Fitting a nanobody to a Blastopirellula ferredoxin

A surface that mixes greasy side chains, charges and exposed backbone poses an awkward chemical problem: a binder has to cover the nonpolar parts without leaving buried polar groups short of partners. The site on this probable ferredoxin from Blastopirellula was such a surface, made of several loops and the strands beside them. All the structures and binding effects described here came from computation, not measurement.

The target sequence, possibly one domain of the protein, was: MPNWVRVAAISEVPADGGLERVVAGRIIGLFCVDDRYFAIDGICAHQGGPVGKGGICGAIVTCPWHGWQYDVTSGKHELSEIRQQTFPVERRGDDLFVDMEERS

The starting nanobody was: QVQLQESGGGLVQPGGSLRLSCAASGSIFSIATSGWYRQTPGNQRELVATIYYGGFTEYADSLKGRFTISRENAENTVYLQMNSLKPEDTAIYYCKYTIVTEDLEYYEYWGQGTQVTVSS

Modelled complex:
């Protein structure tokens, strides 16, 4: 069953970076790419750095600690098979909702 | 307030095995990394093995194939299986956790250390 949680107003998401939120006991990074919104695990799969604070260019976020880069639309690390978990995002009016149901 | 409980050390003959464990308890929001270090007298602590947030592992090159790190998700416990032990593995072994809080702050915690002695 989906677990939709309101996480932010649309206006809160930066155009050139991410927005961090603590949602349902997890740290989530929110990103805007071409007027679409994406959510990934905010903790970097590498050494746990704050990927949700990373800068974004196109769909690619760069973790500020060791420079690991992920495609926010899929969660995939650019140079390996490692990925950040992703979460479905819905825009409802001026608000963003994220499905926090446990999925792979 | 995080407490670490280490166990599993002791005296073993060359070629033997030991399994170290380190359970973390207290106020834990998220574990960024966990792992093991060791130290001999007069030397700096050196990495033995670590598990990264995403679940993949790193080992010191000198331990190639003899040691295995693993974790138990529900118990906040990290393990070090040490096989084919050699006298040069004699050291104090420390577990380390890096914790991220819901205020997005990072803290490191170290165990008190457990002695591993491989007889010569």

Residues are numbered sequentially along each chain, not by an antibody convention. Each variant was made from the best design so far, the baseline, and compared with it.

The first variant combined S30R, T98K and L104I. Binder S30, in CDR1, had only grazed target I43. In CDR3, T98 had made no lasting contact, and L104 had rested on target E20 and I27. Per the model, the three mutations probably boosted affinity, and this became the baseline. R30 lay against I43, despite the like charge of target R26 nearby, K98 reached target W65, and I104 added V22 to the leucine's contacts. Broader nonpolar contact may explain the gain, though no one mutation could be credited.

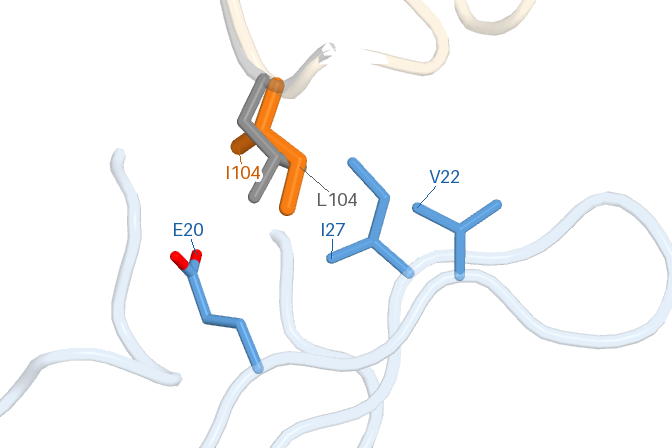
L104I beside target E20, V22 and I27, with the old side chain gray, the new one orange and target residues blue, as in all the close-ups. Dashes in these pictures mark polar contacts in a single prediction; only those that persist from model to model count as bonds in the text.

Next came F29L with Y53L. Binder F29, in CDR1, had covered target V22, G25, R26 and I27. Y53, in CDR2, had hydrogen-bonded to target D41 and lain against D41, I43, C44 and A45, while its backbone bonded to that of A45 and H46. The pair was predicted to make the nanobody bind far worse, and was discarded. No reliable bound structure emerged. Leucine has less surface than either ring and no hydroxyl for D41, so either mutation could have been responsible.

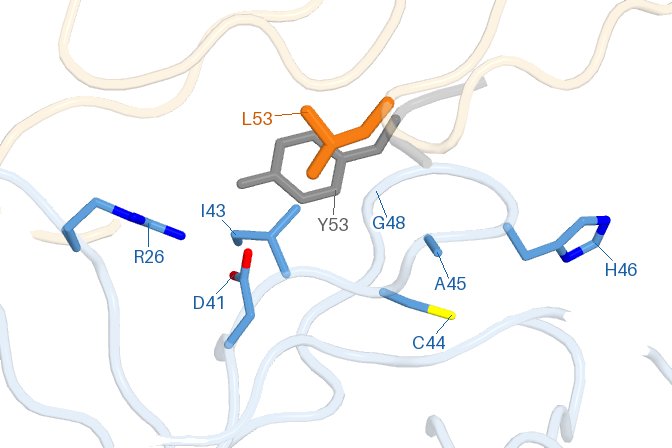
Y53L shown with target D41, I43, C44, A45 and H46.

Another variant carried T33E, Y53R and G54H. Binder T33 had touched target Q47, Y53 had sat against D41 and the adjoining loop, and G54 had made a backbone hydrogen bond to A45. For this binder, the mutations greatly hindered modelled binding, and none was kept. The model could not place the nanobody with confidence. Arginine might in principle pair with D41, but losing the ring, enlarging the glycine and adding an acid at 33 were all plausible costs.

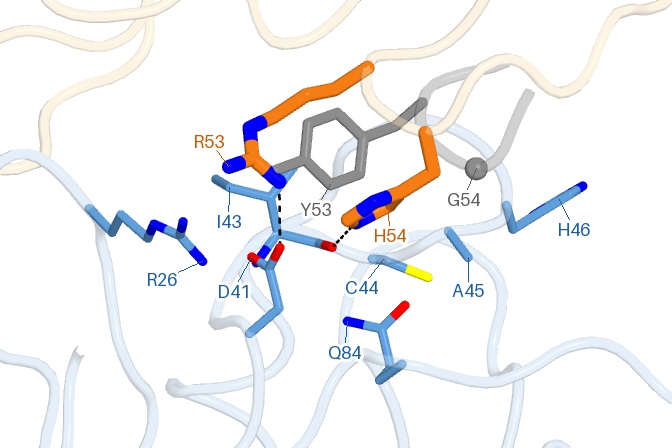
Y53R and G54H near target D41, I43, A45 and H46.

F56I and K98I were then tried together. Binder F56, in CDR2, had nestled among target A45, H46, W68 and I82, and K98 had leaned on W65. As a result of the two mutations, predicted affinity decreased, and the baseline stood. I56 no longer reached A45, and I98 found no consistent partner. Binder T33 also lost Q47, while Y53 lost C44 and its backbone bond to A45. The shorter, branched side chains may have lacked the necessary reach.

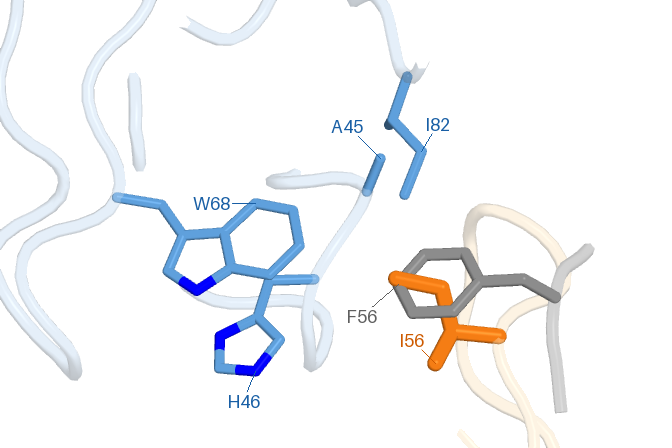
F56I among target A45, H46, W68 and I82.

F56Y, on its own, added a hydroxyl to the ring that had touched target A45, H46, W68 and I82. The model suggested that this probably lowered affinity, so phenylalanine stayed. Y56 retained only I82, and the backbone bond from binder Y53 to target A45 disappeared. I would infer that the niche did not accommodate the hydroxyl and the ring shifted, which would fit a preference for a flat, wholly nonpolar group.

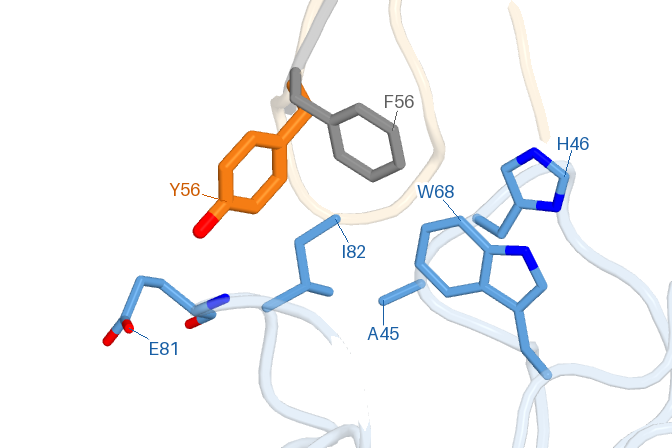
F56Y with target A45, H46, W68, E81 and I82.

The following variant paired F29W with Y53M. Binder F29 had spanned target V22 and G25 to I27, and Y53 had supplied a hydrogen bond to D41. Together the mutations made the nanobody bind much worse in the prediction, and were dropped. There was no trustworthy complex to inspect. Tryptophan may have been too large and methionine could not replace the hydroxyl, but their effects were inseparable.

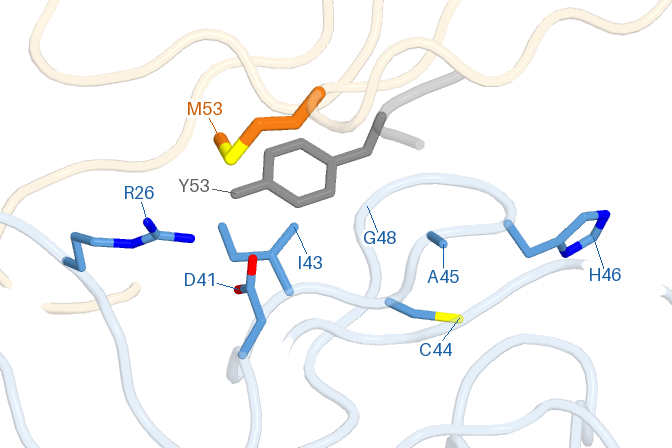
Y53M alongside target D41, I43, C44, A45 and H46.

R30D was combined with V100L. Binder R30 had touched target I43 close to R26, and V100, in CDR3, had rested on I27. This combination was computed to hinder binding severely and was not retained. D30 still touched I43 and L100 reached both I27 and I43, but binder Y53 stopped packing against D41. Removing a like-charge pair and adding a greasy contact both looked favorable, so the local contacts explained little. The disturbance at Y53 may have mattered more.

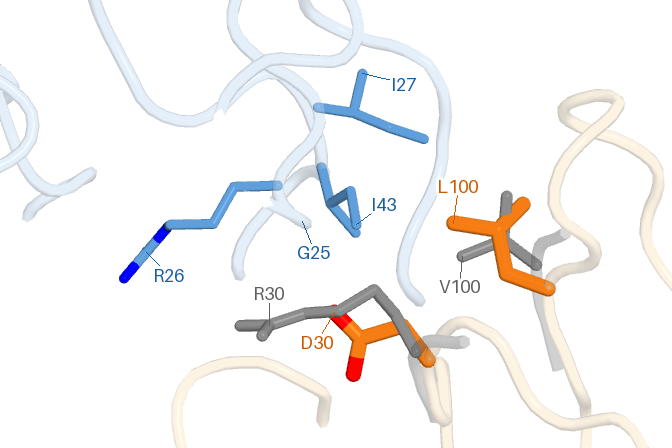
R30D and V100L near target G25, R26, I27 and I43.

Y53I changed only the tyrosine that had bonded to target D41 and lain along I43 to A45. Predicted affinity fell sharply as a result, and the tyrosine was kept. No dependable binding arrangement was found. Here the loss belonged to position 53 alone. Isoleucine offers neither a flat ring nor a hydrogen-bonding tip, and its branching near the main chain may also have disturbed the backbone pairing.

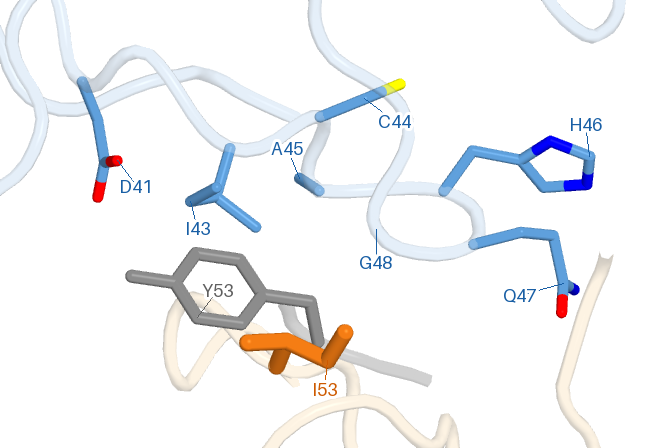
Y53I with target D41 and the I43 to G48 loop.

V100T replaced a methyl group with a hydroxyl on the binder valine that had touched target I27. According to the model, it probably lowered affinity a great deal, and it was rejected. The bound position again became uncertain. Threonine is nearly the same shape as valine, so the likely cost was putting a polar group against a hydrocarbon surface with nothing to bond to.

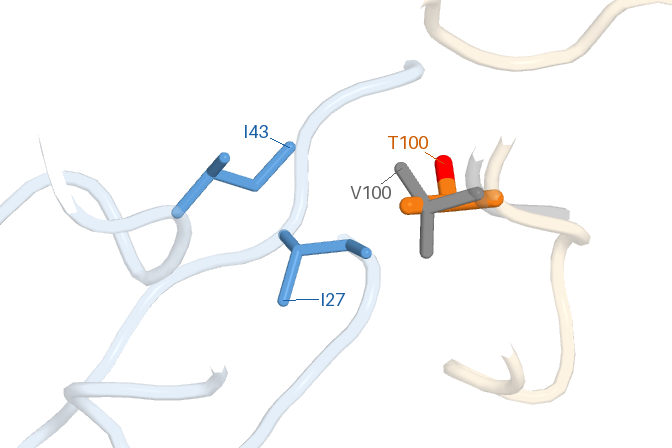
V100T next to target I27 and I43.

A32N altered a CDR1 alanine that had just brushed target Q47 and G48. It was predicted to make the nanobody bind far worse, leaving the baseline unchanged. N32 touched G48 and hydrogen-bonded to its backbone, and binder R30 gained a bond to the backbone of target G25. However, Y53 lost C44 and its backbone bond to A45, and K98 lost W65. The short amide may have made its bond only by pulling the binder out of its better seating.

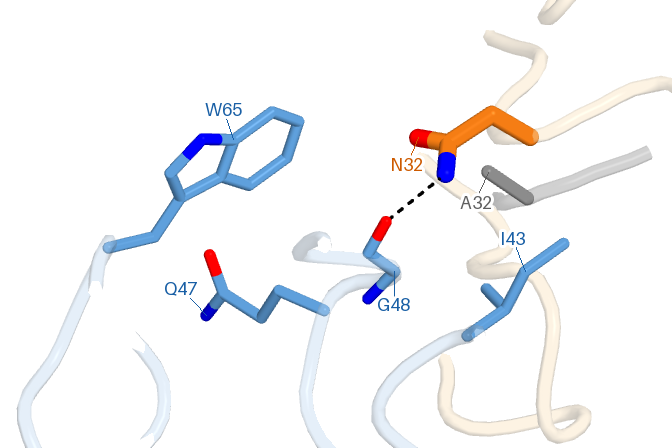
A32N near target I43, Q47, G48 and W65.

K98Y put an aromatic ring where the binder lysine had lain against target W65. For this binder, the mutation strongly hindered predicted binding, so lysine remained. Y98 still touched W65, but the backbone bond between binder Y53 and target A45 was lost. A rigid ring may have fitted less easily than a flexible chain, although the contacts hardly accounted for so large a drop.

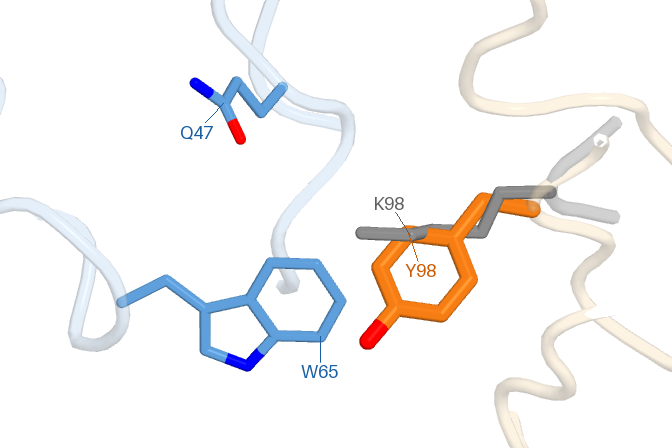
K98Y beside target Q47 and W65.

A32L and Y52F came as a pair. Binder A32 had made only glancing contact with target Q47 and G48, while Y52, in CDR2, had rested on H46 and Q47. With these mutations computed affinity increased, giving a new baseline. L32 packed against I43 and G48, and F52 kept the tyrosine's contacts. Meanwhile binder Y53 lost C44, K98 lost W65, and Y106 lost a hydrogen bond to the G48 backbone. Better filling at 32 or removal of an unneeded hydroxyl at 52 could have outweighed those losses.

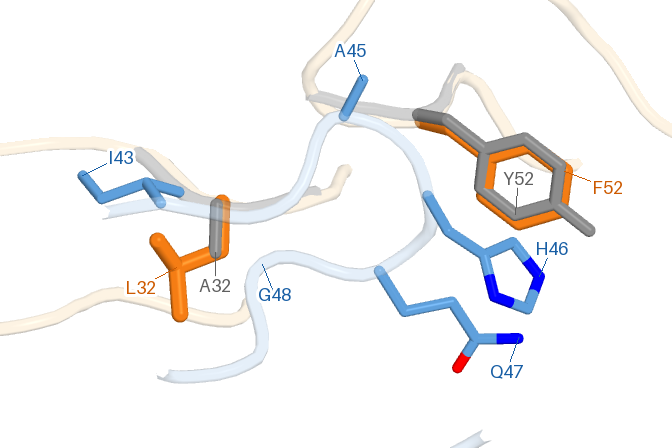
Y52F and A32L with target I43, A45, H46, Q47 and G48.

L32R then replaced the leucine that had packed against target I43 and G48. Per the model, it probably raised affinity, and it was carried into the baseline. R32 hydrogen-bonded to the backbone of Q47 and G48 and lay against G48 and W65. Binder Y53 regained C44, and K98 formed a hydrogen bond to Q47. Asparagine had also bonded to G48, so that bond alone was apparently insufficient. Arginine's length probably let it reach the backbone and the tryptophan without displacing its neighbors.

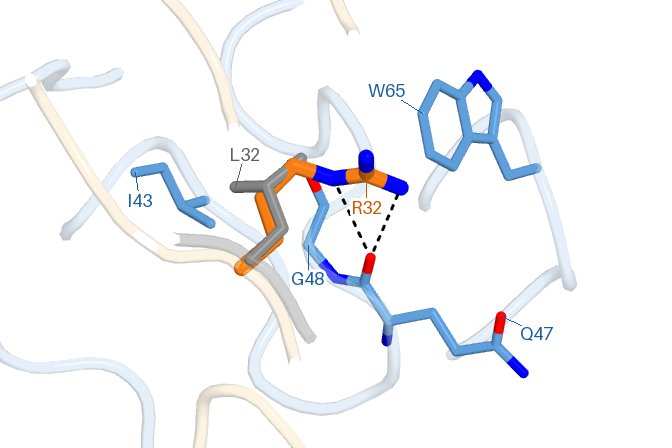
L32R among target I43, Q47, G48 and W65.

Y53M and V100L were combined on this baseline. Binder Y53 had held its place against target D41 and I43 to H46, and V100 now touched both I27 and I43. The pair made the nanobody bind far worse in the model and was set aside. No convincing complex was obtained. Losing the tyrosine was the natural suspect given Y53I, but V100L had also appeared in a much poorer variant and could not be cleared.

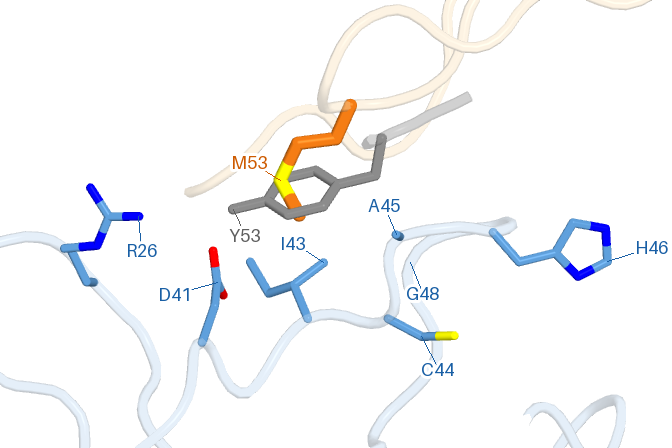
Y53M, with the variant laid onto the earlier design's pose, near target D41, I43, C44, A45 and H46.

G54N gave a side chain to the CDR2 glycine whose backbone had bonded to target A45. It was predicted to hinder binding badly and was not adopted. N54 touched A45, but the backbone bond at 54 was gone. Binder Y53 also lost C44 and its backbone bonds to A45 and H46. Glycine probably permitted a close approach or a turn geometry that asparagine could not, so the added contact came at the expense of main-chain pairing.

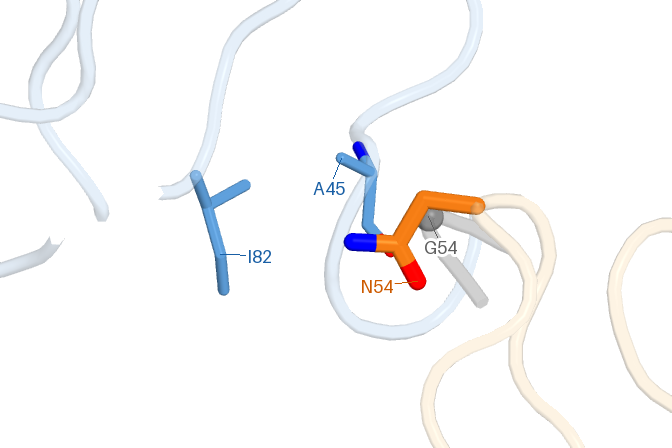
G54N beside target A45 and I82.

F52E put an acid in place of the binder ring that had rested on target H46 and Q47. Modelled affinity decreased as a result, and the baseline was retained. E52 touched Q47 and hydrogen-bonded to its backbone, but gave up H46, and binder Y53 lost its backbone bond to H46. The new bond apparently did not repay the loss of the aromatic cover that both tyrosine and phenylalanine had provided.

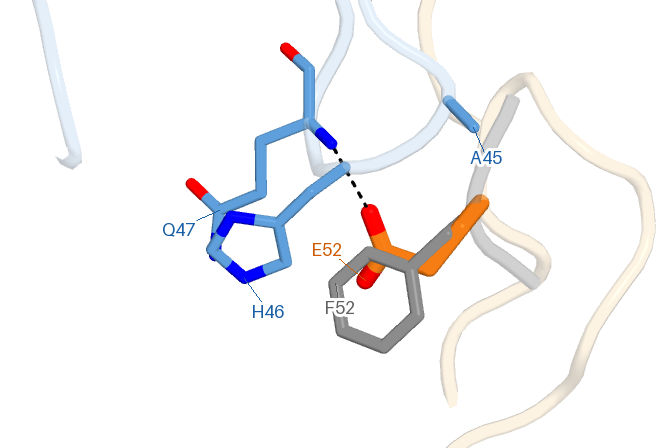
F52E with target A45, H46 and Q47.

The best design overall was the one reached with L32R. It differed from the start by S30R, A32R, Y52F, T98K and L104I, and was predicted to bind far better, with a confidently modelled interface.

Its sequence was: QVQLQESGGGLVQPGGSLRLSCAASGSIFRIRTSGWYRQTPGNQRELVATIFYGGFTEYADSLKGRFTISRENAENTVYLQMNSLKPEDTAIYYCKYKIVTEDIEYYEYWGQGTQVTVSS

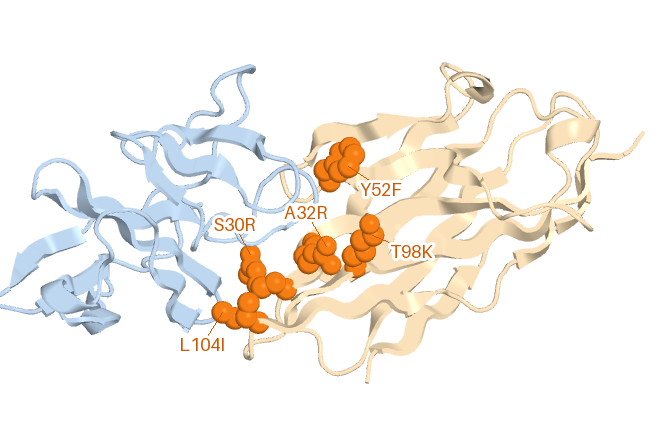
The whole final complex, with the target pale blue, the binder pale orange and the side chains that differ from the start as orange spheres.

Taken together, the predictions favored a binder that paired its CDR2 backbone with target A45 and H46, using a tyrosine at 53 to reach D41 and a glycine at 54. They favored aromatic rings on either side, with phenylalanine at 52 over H46 and Q47 and at 56 against W68 and I82. The target's V22, I27 and I43 were best covered by nonpolar side chains at binder positions 29, 100 and 104, although only 100 was tested alone. Around target Q47, G48 and W65, the predictions preferred long, flexible hydrogen-bond donors, arginine at 32 and lysine at 98. R30 was tolerated near target R26, but its own contribution was never isolated.

The predictions argued against replacing binder Y53 or G54, adding a hydroxyl at 56 or 100, or placing an acid at 52, a short amide at 32 or a tyrosine at 98. Above all, they disfavored gaining a new contact at the cost of the backbone pairing with target A45 and H46.